# Tuning a minibinder against a Fis-like protein

The target is a putative Fis-like DNA-binding protein from Xanthomonadaceae, and the sequence used may be one domain of it.

Target sequence: MQQNPPSRANDSGRSSSPRPPLREHVAQSVRRYLRDLNGVEANDVYEIVLREMEIPLFVEVLNHCEGNQSRAAALLGIHRATLRKKLKDYGLV

Starting minibinder, 87 residues: SKIEKLVNILKKKVPSVSKKDMKQVVKTLIEEYKEMKKLKSNKKLSKKEIKRRALKLRKYYFPKLSKLGISPFDTPELYNIVKKELQ

Predicted structure:
């Protein structure tokens, strides 16, 4: 028998130690967002969620790379020009 | 007042936004609610056109709220709180 759900049965064995996986946090947040839309028509959910995830990703990677965009782009696995455009579009530079 | 009540509620949801800016957030969301209500009461528009204009109206307010520190990701929750209080 699969333990999903209750994933809490599995997490009960680990609930005092590890943090939930990132994908669980993302899923919970998106589920709440969609619930809060309350059936309102939307055509921009991909962009809104992508922005919400990319901003903290870029901030943390840039901090790790001490502000060096070339190093950050290499670590992210994207072209420098792509990173530069995204940072500008998000007002991070 | 109703504005101050909403400011207190929304401050709990987004503590990082100052009380001054949150007052402006609340006023902006109230303005959006009123404009949305006017749009939805327009009997000369089809349901499809109302939906199209509602989407444009929501997007019109995104930068205004973002400037005050409210992510578009958080806006539906805050709007629903304001809408419920005004109904």
């Amino acid at each position: 028998m699969q333990q999903n759900p209750p994933s809490r049965a599995n997490d009960s064995g680990r609930s005092s130690s590890p943090r939930p996986p990132l994908r669980e946090h993302v899923a919970q947040s998106v589920r709440r967002y969609l619930r809060d839309l309350n059936g309102v028509e939307a055509n921009d959910v991909y962009e809104i969620v992508l922005r919400e995830m990319e901003i903290p990703l870029f901030v943390e990677v840039l901090n790790h790379c001490e502000g060096n965009q070339s190093r950050a782009a290499a670590l992210l696995g994207i072209h420098r020009a792509t990173l530069r455009k995204k940072l500008k579009d998000y007002g991070l530079v | 007042s109703k504005i101050e009540k909403l400011v207190n509620i929304l401050k709990k949801k987004v503590p990082s936004v100052s009380k001054k800016d949150m007052k402006q957030v609340v006023k902006t969301l109230i303005e959006e609610y009123k404009e949305m209500k006017k749009l939805k009461s327009n009997k000369k528009l089809s349901k499809k056109e109302i939906k199209r204009r509602a989407l444009k109206l929501r997007k019109y307010y995104f930068p205004k709220l973002s400037k005050l520190g409210i992510s578009p990701f958080d806006t539906p929750e805050l709007y629903n709180i304001v809408k419920k209080e005004l109904q």

The target's site spans two helical stretches and the loop between them, Asn38 to Asp44. It offers hydrophobic surface at Tyr33, Leu37, Val40, Ile48 and Val49, alongside the acidic Asp36, Glu41, Asp44 and Glu52. The binder meets it with helix 3, helix 4 and their connecting loop.

All structures and binding outcomes here are computer predictions, not measurements. Each round mutates the incumbent, the best design so far, and is compared with it. Mutations always refer to the binder.

## Round 1: Lys59Gln, Pro72Leu and Phe73Trp

Lys59Gln, Pro72Leu and Phe73Trp together would impair recognition of the target. True?

Result: True; predicted recognition is greatly impaired. In the starting binder, Lys59 on helix 3 hydrogen-bonds to target Asn43. In the loop, Pro72 rests on target Ile48, and Phe73 nestles among target Ser29, Tyr33, Ile48, Val49 and Glu52. The variant cannot be placed reliably on the target. Larger loop residues may crowd this patch, though no single mutation can be blamed.

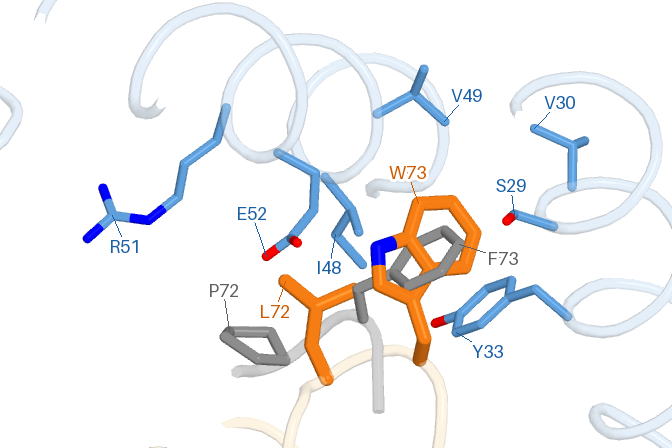
Phe73Trp and Pro72Leu, with old side chains gray, new ones orange, and target Ser29, Val30, Tyr33, Ile48, Val49, Arg51 and Glu52 blue. In every panel, a dashed line is a polar contact in that particular model; the text counts only contacts that most of the models share.

## Round 2: Ser66Ile, Thr75Ala and Glu77Arg

Does binding survive Ser66Ile, Thr75Ala and Glu77Arg intact?

Result: Yes, and it is predicted to improve. On helix 3, Ile66 reaches target Arg51, whereas serine had no lasting contact. On helix 4, position 75 stays off the target, and Arg77 only grazes target Asp36, but it replaces a glutamate that sat near that acid. Binder Lys59 also gains a salt bridge to target Asp44. Reduced repulsion and added packing could both contribute. All three mutations carry forward.

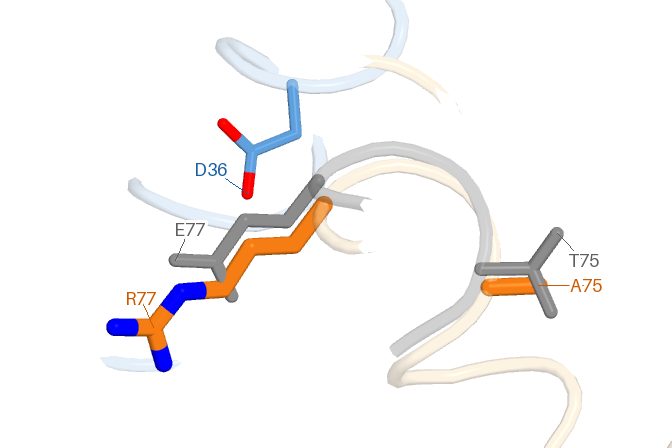
Glu77Arg and Thr75Ala, with target Asp36.

## Round 3: Arg58Lys

Arg58Lys: keep or toss, as far as binding goes?

Result: Toss; predicted binding worsens sharply. Arg58 on helix 3 paired with target Asp44 at the start, but in the incumbent it merely brushes target Leu37 and Val40. Lysine settles against Val40, while binder Lys59 loses its salt bridge and binder Ile66 leaves target Arg51. The charge is unchanged, so arginine's reach or broad guanidinium group may matter.

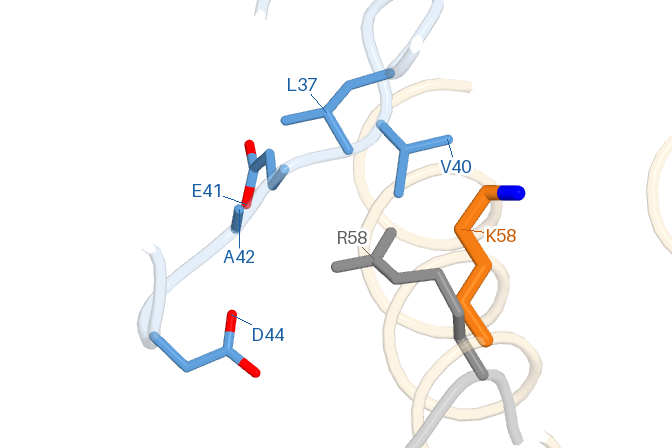
Arg58Lys, with target Leu37, Val40, Glu41, Ala42 and Asp44.

## Round 4: Leu55Val

Leu55Val would impair recognition of the target. True?

Result: Not true; modelled recognition stays about steady. On helix 3, Leu55 leans on target Asn43, and the shorter valine meets target Glu41 instead, apparently an even trade. Binder Lys59 again loses its salt bridge, which suggests that this loss alone does not explain round 3. The incumbent retains leucine.

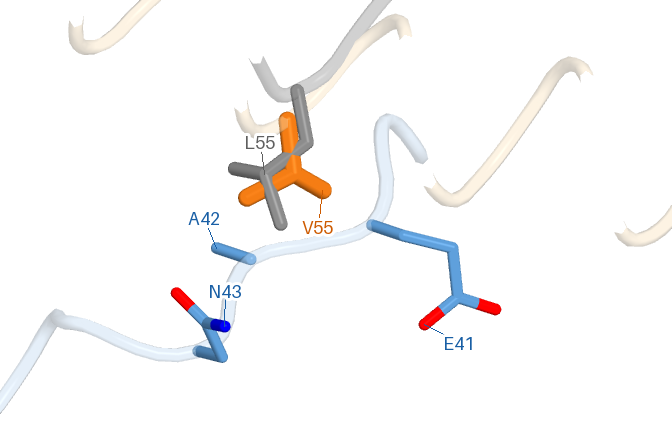
Leu55Val, with target Glu41, Ala42 and Asn43.

## Round 5: Phe73Asn

Does binding survive Phe73Asn intact?

Result: No, it is predicted to weaken severely. The loop's phenylalanine spans both target helices, from Tyr33 to Ile48 and Val49. With asparagine, no dependable bound arrangement emerges. A small polar amide probably cannot cover the hydrophobic surface that the ring does, and here no other mutation shares the blame.

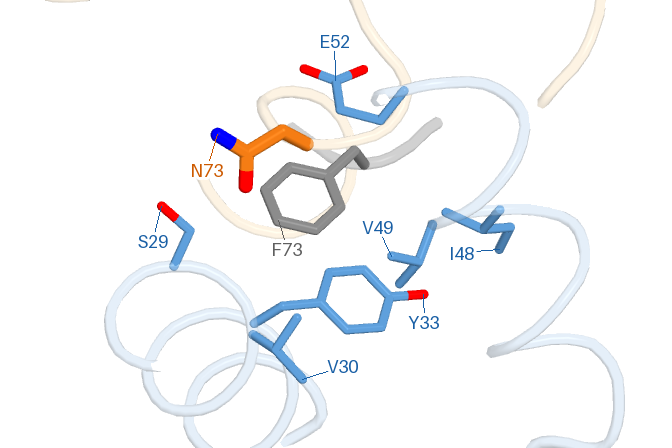
Phe73Asn overlaid on the earlier design's pose, with target Ser29, Val30, Tyr33, Ile48, Val49 and Glu52.

## Round 6: Lys59His and Phe73Ser

Lys59His with Phe73Ser: keep or toss?

Result: Toss; computed binding is far worse, and the binder's placement becomes uncertain. Lys59 had engaged target Asn43 and Asp44, a role that a shorter, mostly neutral histidine may fill poorly. Serine removes the ring from the target's hydrophobic patch, which, judging by round 5, could be damaging enough alone.

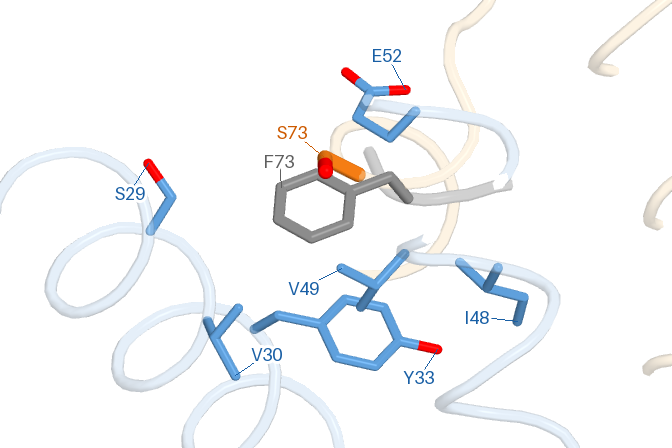
Phe73Ser overlaid on the earlier design's pose, with target Ser29, Val30, Tyr33, Ile48, Val49 and Glu52.

## Round 7: Glu32Gln, Phe73Leu and Arg77Glu

Glu32Gln, Phe73Leu and Arg77Glu would impair recognition. True?

Result: True; predicted recognition falls steeply, leaving no trustworthy complex to inspect. Binder Glu32, on helix 2, had no stable target contact. Leucine keeps position 73 hydrophobic but lacks the ring's broad face, and Glu77 restores an acid where one earlier lay near target Asp36. Either of these last two changes could be costly.

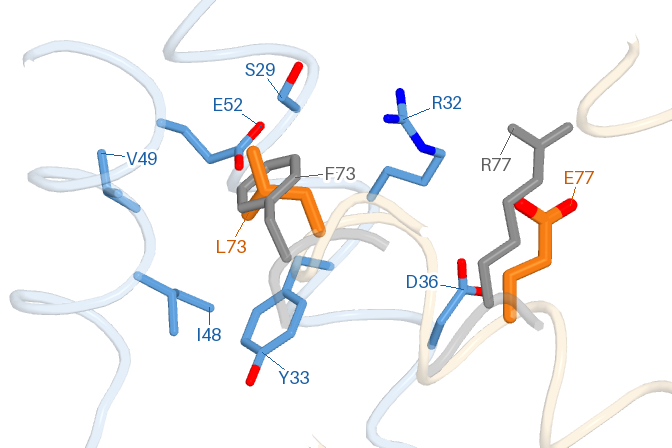
Phe73Leu and Arg77Glu, with target Ser29, Arg32, Tyr33, Asp36, Ile48, Val49 and Glu52.

## Round 8: Leu55Tyr

Does binding come through Leu55Tyr intact?

Result: Yes, and predicted binding improves. Where leucine touched target Asn43, tyrosine lies along the target loop at Val40, Glu41, Ala42 and Asp44, and hydrogen-bonds to Asp44. A flat ring tipped with a hydroxyl seems well suited to this partly polar surface. The gain comes even though binder Lys59 loses its hydrogen bond to target Asn43, and binder Phe62 and Pro72 lose contact with target Ile48. Tyr55 joins the incumbent.

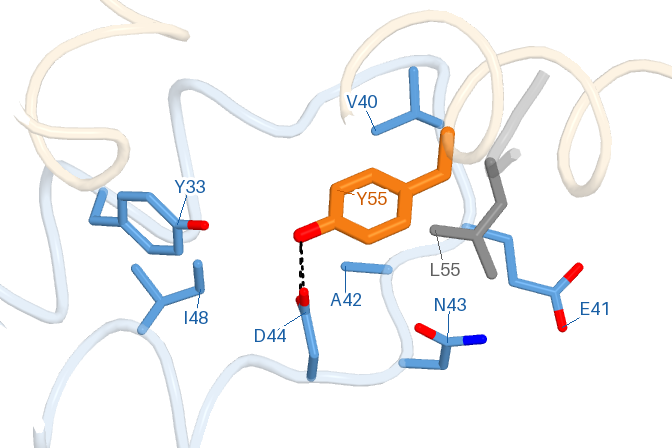
Leu55Tyr, with target Tyr33, Val40 through Asp44, and Ile48.

## Round 9: Lys51Tyr, Tyr55Trp and Phe73Lys

Lys51Tyr, Tyr55Trp and Phe73Lys: keep or toss?

Result: Toss; modelled binding worsens greatly, with no convincing fit to the target. Lys51 on helix 3 had shared a backbone-to-backbone hydrogen bond with target Glu41. Tryptophan lacks the hydroxyl of Tyr55, and lysine at 73 would bring a charge to the hydrophobic patch. That last change is a strong suspect, so the other two remain hard to judge.

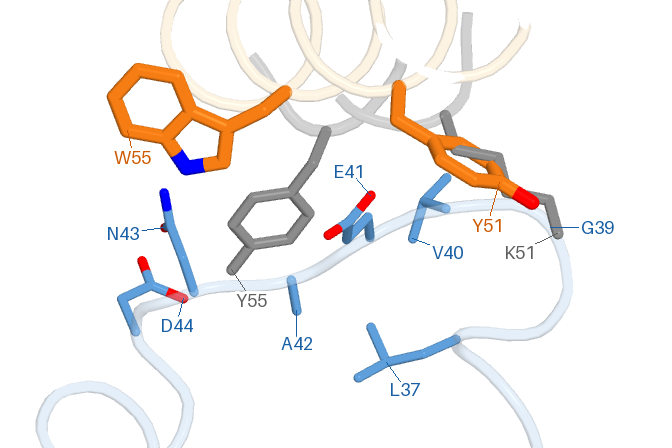
Tyr55Trp and Lys51Tyr overlaid on the earlier design's pose, with target Leu37 and Gly39 through Asp44.

## Round 10: Arg58Lys and Ser71Val

Arg58Lys with Ser71Val would impair recognition. True?

Result: True; recognition is expected to suffer badly. Ser71 in the binder loop hydrogen-bonds to target Glu52, which valine, having no hydroxyl, only skims. Arg58 lightly touches target Asp36, Leu37 and Val40, while lysine grazes just Leu37. Binder Phe73 also loses target Val49, although binder Asn80 gains a hydrogen bond to target Asn38. Since Arg58Lys was harmful alone, the cost of Ser71Val is uncertain.

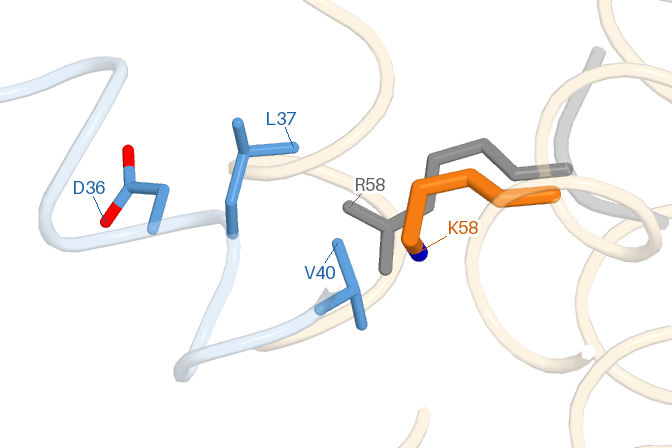
Arg58Lys, with target Asp36, Leu37 and Val40.

## Round 11: Tyr55Val, Phe73Leu and Arg77Glu

Does binding survive Tyr55Val, Phe73Leu and Arg77Glu intact?

Result: No, predicted binding is much weaker. Of tyrosine's partners, Val55 retains only target Glu41. Leu73 still meets target Ser29, Tyr33 and Ile48, but misses Val49 and Glu52. Glu77 turns an unfavorable approach to target Arg32 into a salt bridge, yet sits near the acidic target Asp36.

Elsewhere, binder Arg58 and Pro72 gain contacts and Lys59 loses its salt bridge. Thinner packing at both aromatic positions plausibly outweighs the gains.

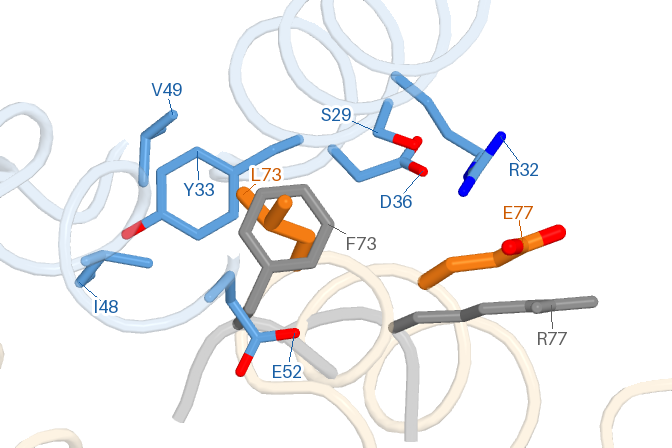
Phe73Leu and Arg77Glu, with target Ser29, Arg32, Tyr33, Asp36, Ile48, Val49 and Glu52.

## Round 12: Tyr55Ile, Phe73Ile and Pro76Arg

Tyr55Ile, Phe73Ile and Pro76Arg: keep or toss?

Result: Toss; computed binding drops heavily, and no reliable docking remains. Both rings give way to smaller, branched side chains. Pro76 on helix 4 had fitted against target Tyr33, Asp36 and Leu37, where a long, charged arginine may be awkward. Three packing positions change at once, so their effects cannot be separated.

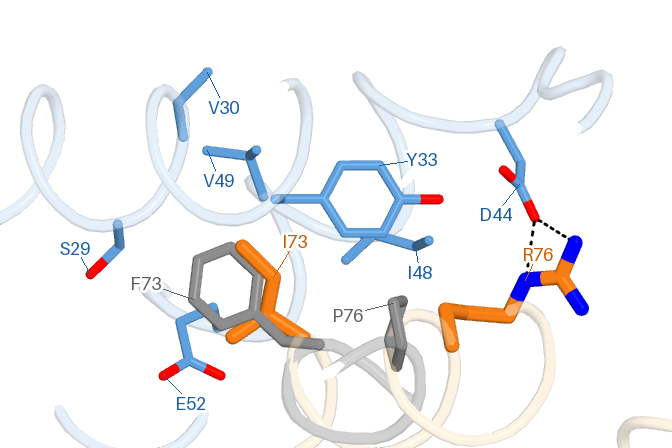
Phe73Ile and Pro76Arg, with target Ser29, Val30, Tyr33, Asp44, Ile48, Val49 and Glu52.

## Round 13: Ser16Gly, Tyr55Leu and Arg77Glu

Ser16Gly, Tyr55Leu and Arg77Glu would impair recognition. True?

Result: True; the predicted impairment is large. Binder position 16, in a loop, holds no target contact either way. Leu55 returns to target Asn43, giving up tyrosine's wider packing and hydrogen bond, and Glu77 again lies near target Asp36. The contacts lost in round 8 reappear without rescuing the design. Undoing two previously adopted mutations is the likely cause.

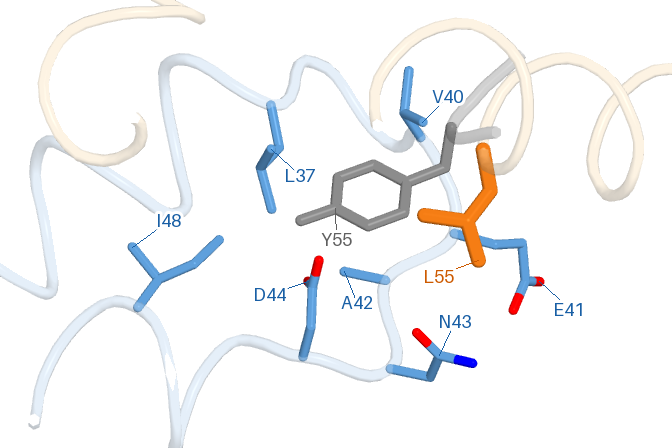
Tyr55Leu, with target Leu37, Val40 through Asp44, and Ile48.

## Round 14: Lys27Tyr and Leu57Ile

Does binding come through Lys27Tyr and Leu57Ile intact?

Result: Yes, and modelled binding improves. Neither position 27 on helix 2 nor position 57 on helix 3 touches the target consistently, before or after, so the contacts do not explain the gain. An effect on the binder's own fold is possible. Both mutations carry forward.

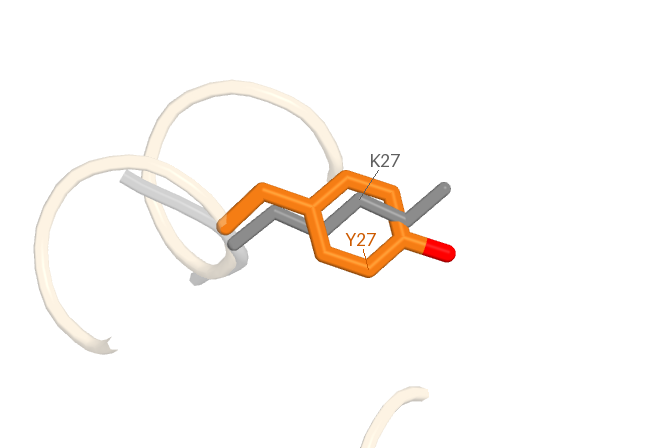
Lys27Tyr, with no target residue near enough to be drawn.

## Round 15: Phe73Gln and Pro76Val

Phe73Gln with Pro76Val: keep or toss?

Result: Toss; predicted binding is far poorer, and the complex is no longer well defined. Phe73 and Pro76 had both pressed against target Tyr33, with the proline also touching target Asp36. Polar glutamine probably suits the hydrophobic patch as poorly as asparagine did, which obscures any effect of valine.

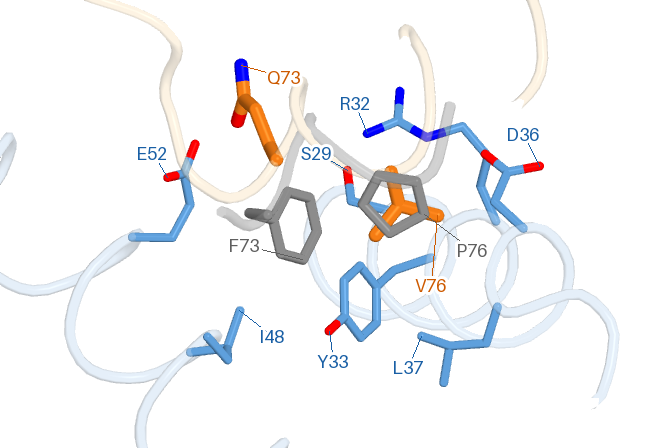
Phe73Gln and Pro76Val overlaid on the earlier design's pose, with target Ser29, Arg32, Tyr33, Asp36, Leu37, Ile48 and Glu52.

## Round 16: Tyr55Ser

Tyr55Ser would impair recognition of the target. True?

Result: True; computed recognition declines sharply, and the binder finds no clear position on the target. Serine keeps a hydroxyl but loses the ring that lay along the target loop and reached its Asp44. Since leucine and valine both supported a modelled complex, this position appears to need nonpolar bulk, with tyrosine adding wider packing and a hydrogen bond.

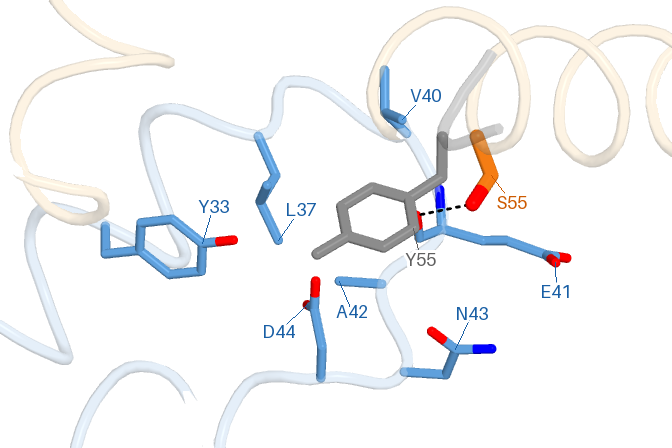
Tyr55Ser, with target Tyr33, Leu37 and Val40 through Asp44.

## The final design

The best design is the incumbent from round 14, predicted to bind far better than the start, with a confidently modelled interface. It carries Lys27Tyr, Leu55Tyr, Leu57Ile, Ser66Ile, Thr75Ala and Glu77Arg.

Final sequence: SKIEKLVNILKKKVPSVSKKDMKQVVYTLIEEYKEMKKLKSNKKLSKKEIKRRAYKIRKYYFPKLIKLGISPFDAPRLYNIVKKELQ

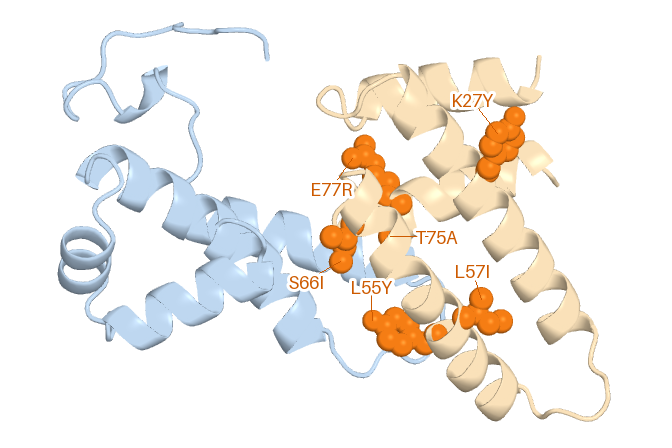
The whole final complex, with the target pale blue, the binder pale orange and side chains that differ from the start as orange spheres.

## What this target wants from a binder

The predictions favor two aromatic anchors on the binder. Phe73 covers the patch around target Tyr33, Ile48 and Val49. Every design that replaces it fares far worse, although only asparagine is tested alone. Tyr55 lies along the target loop and hydrogen-bonds to its Asp44. Leucine and valine are workable there but less favored, and serine is best avoided.

Around these anchors, the final model has binder Phe62 and Pro72 against target Ile48, and binder Pro76 against target Tyr33 and Asp36. Binder Lys59 forms a salt bridge with target Asp44, while binder Ser71 and Asn80 hydrogen-bond to target Glu52 and the Asp36 backbone, respectively. Preserving these is prudent, though none is tested in isolation.

The predictions also favor arginine over lysine at binder position 58, despite its light contacts, and lean against glutamate at 77, though that evidence comes only from combined mutations. Above all, they discourage trading either aromatic anchor for a small polar side chain.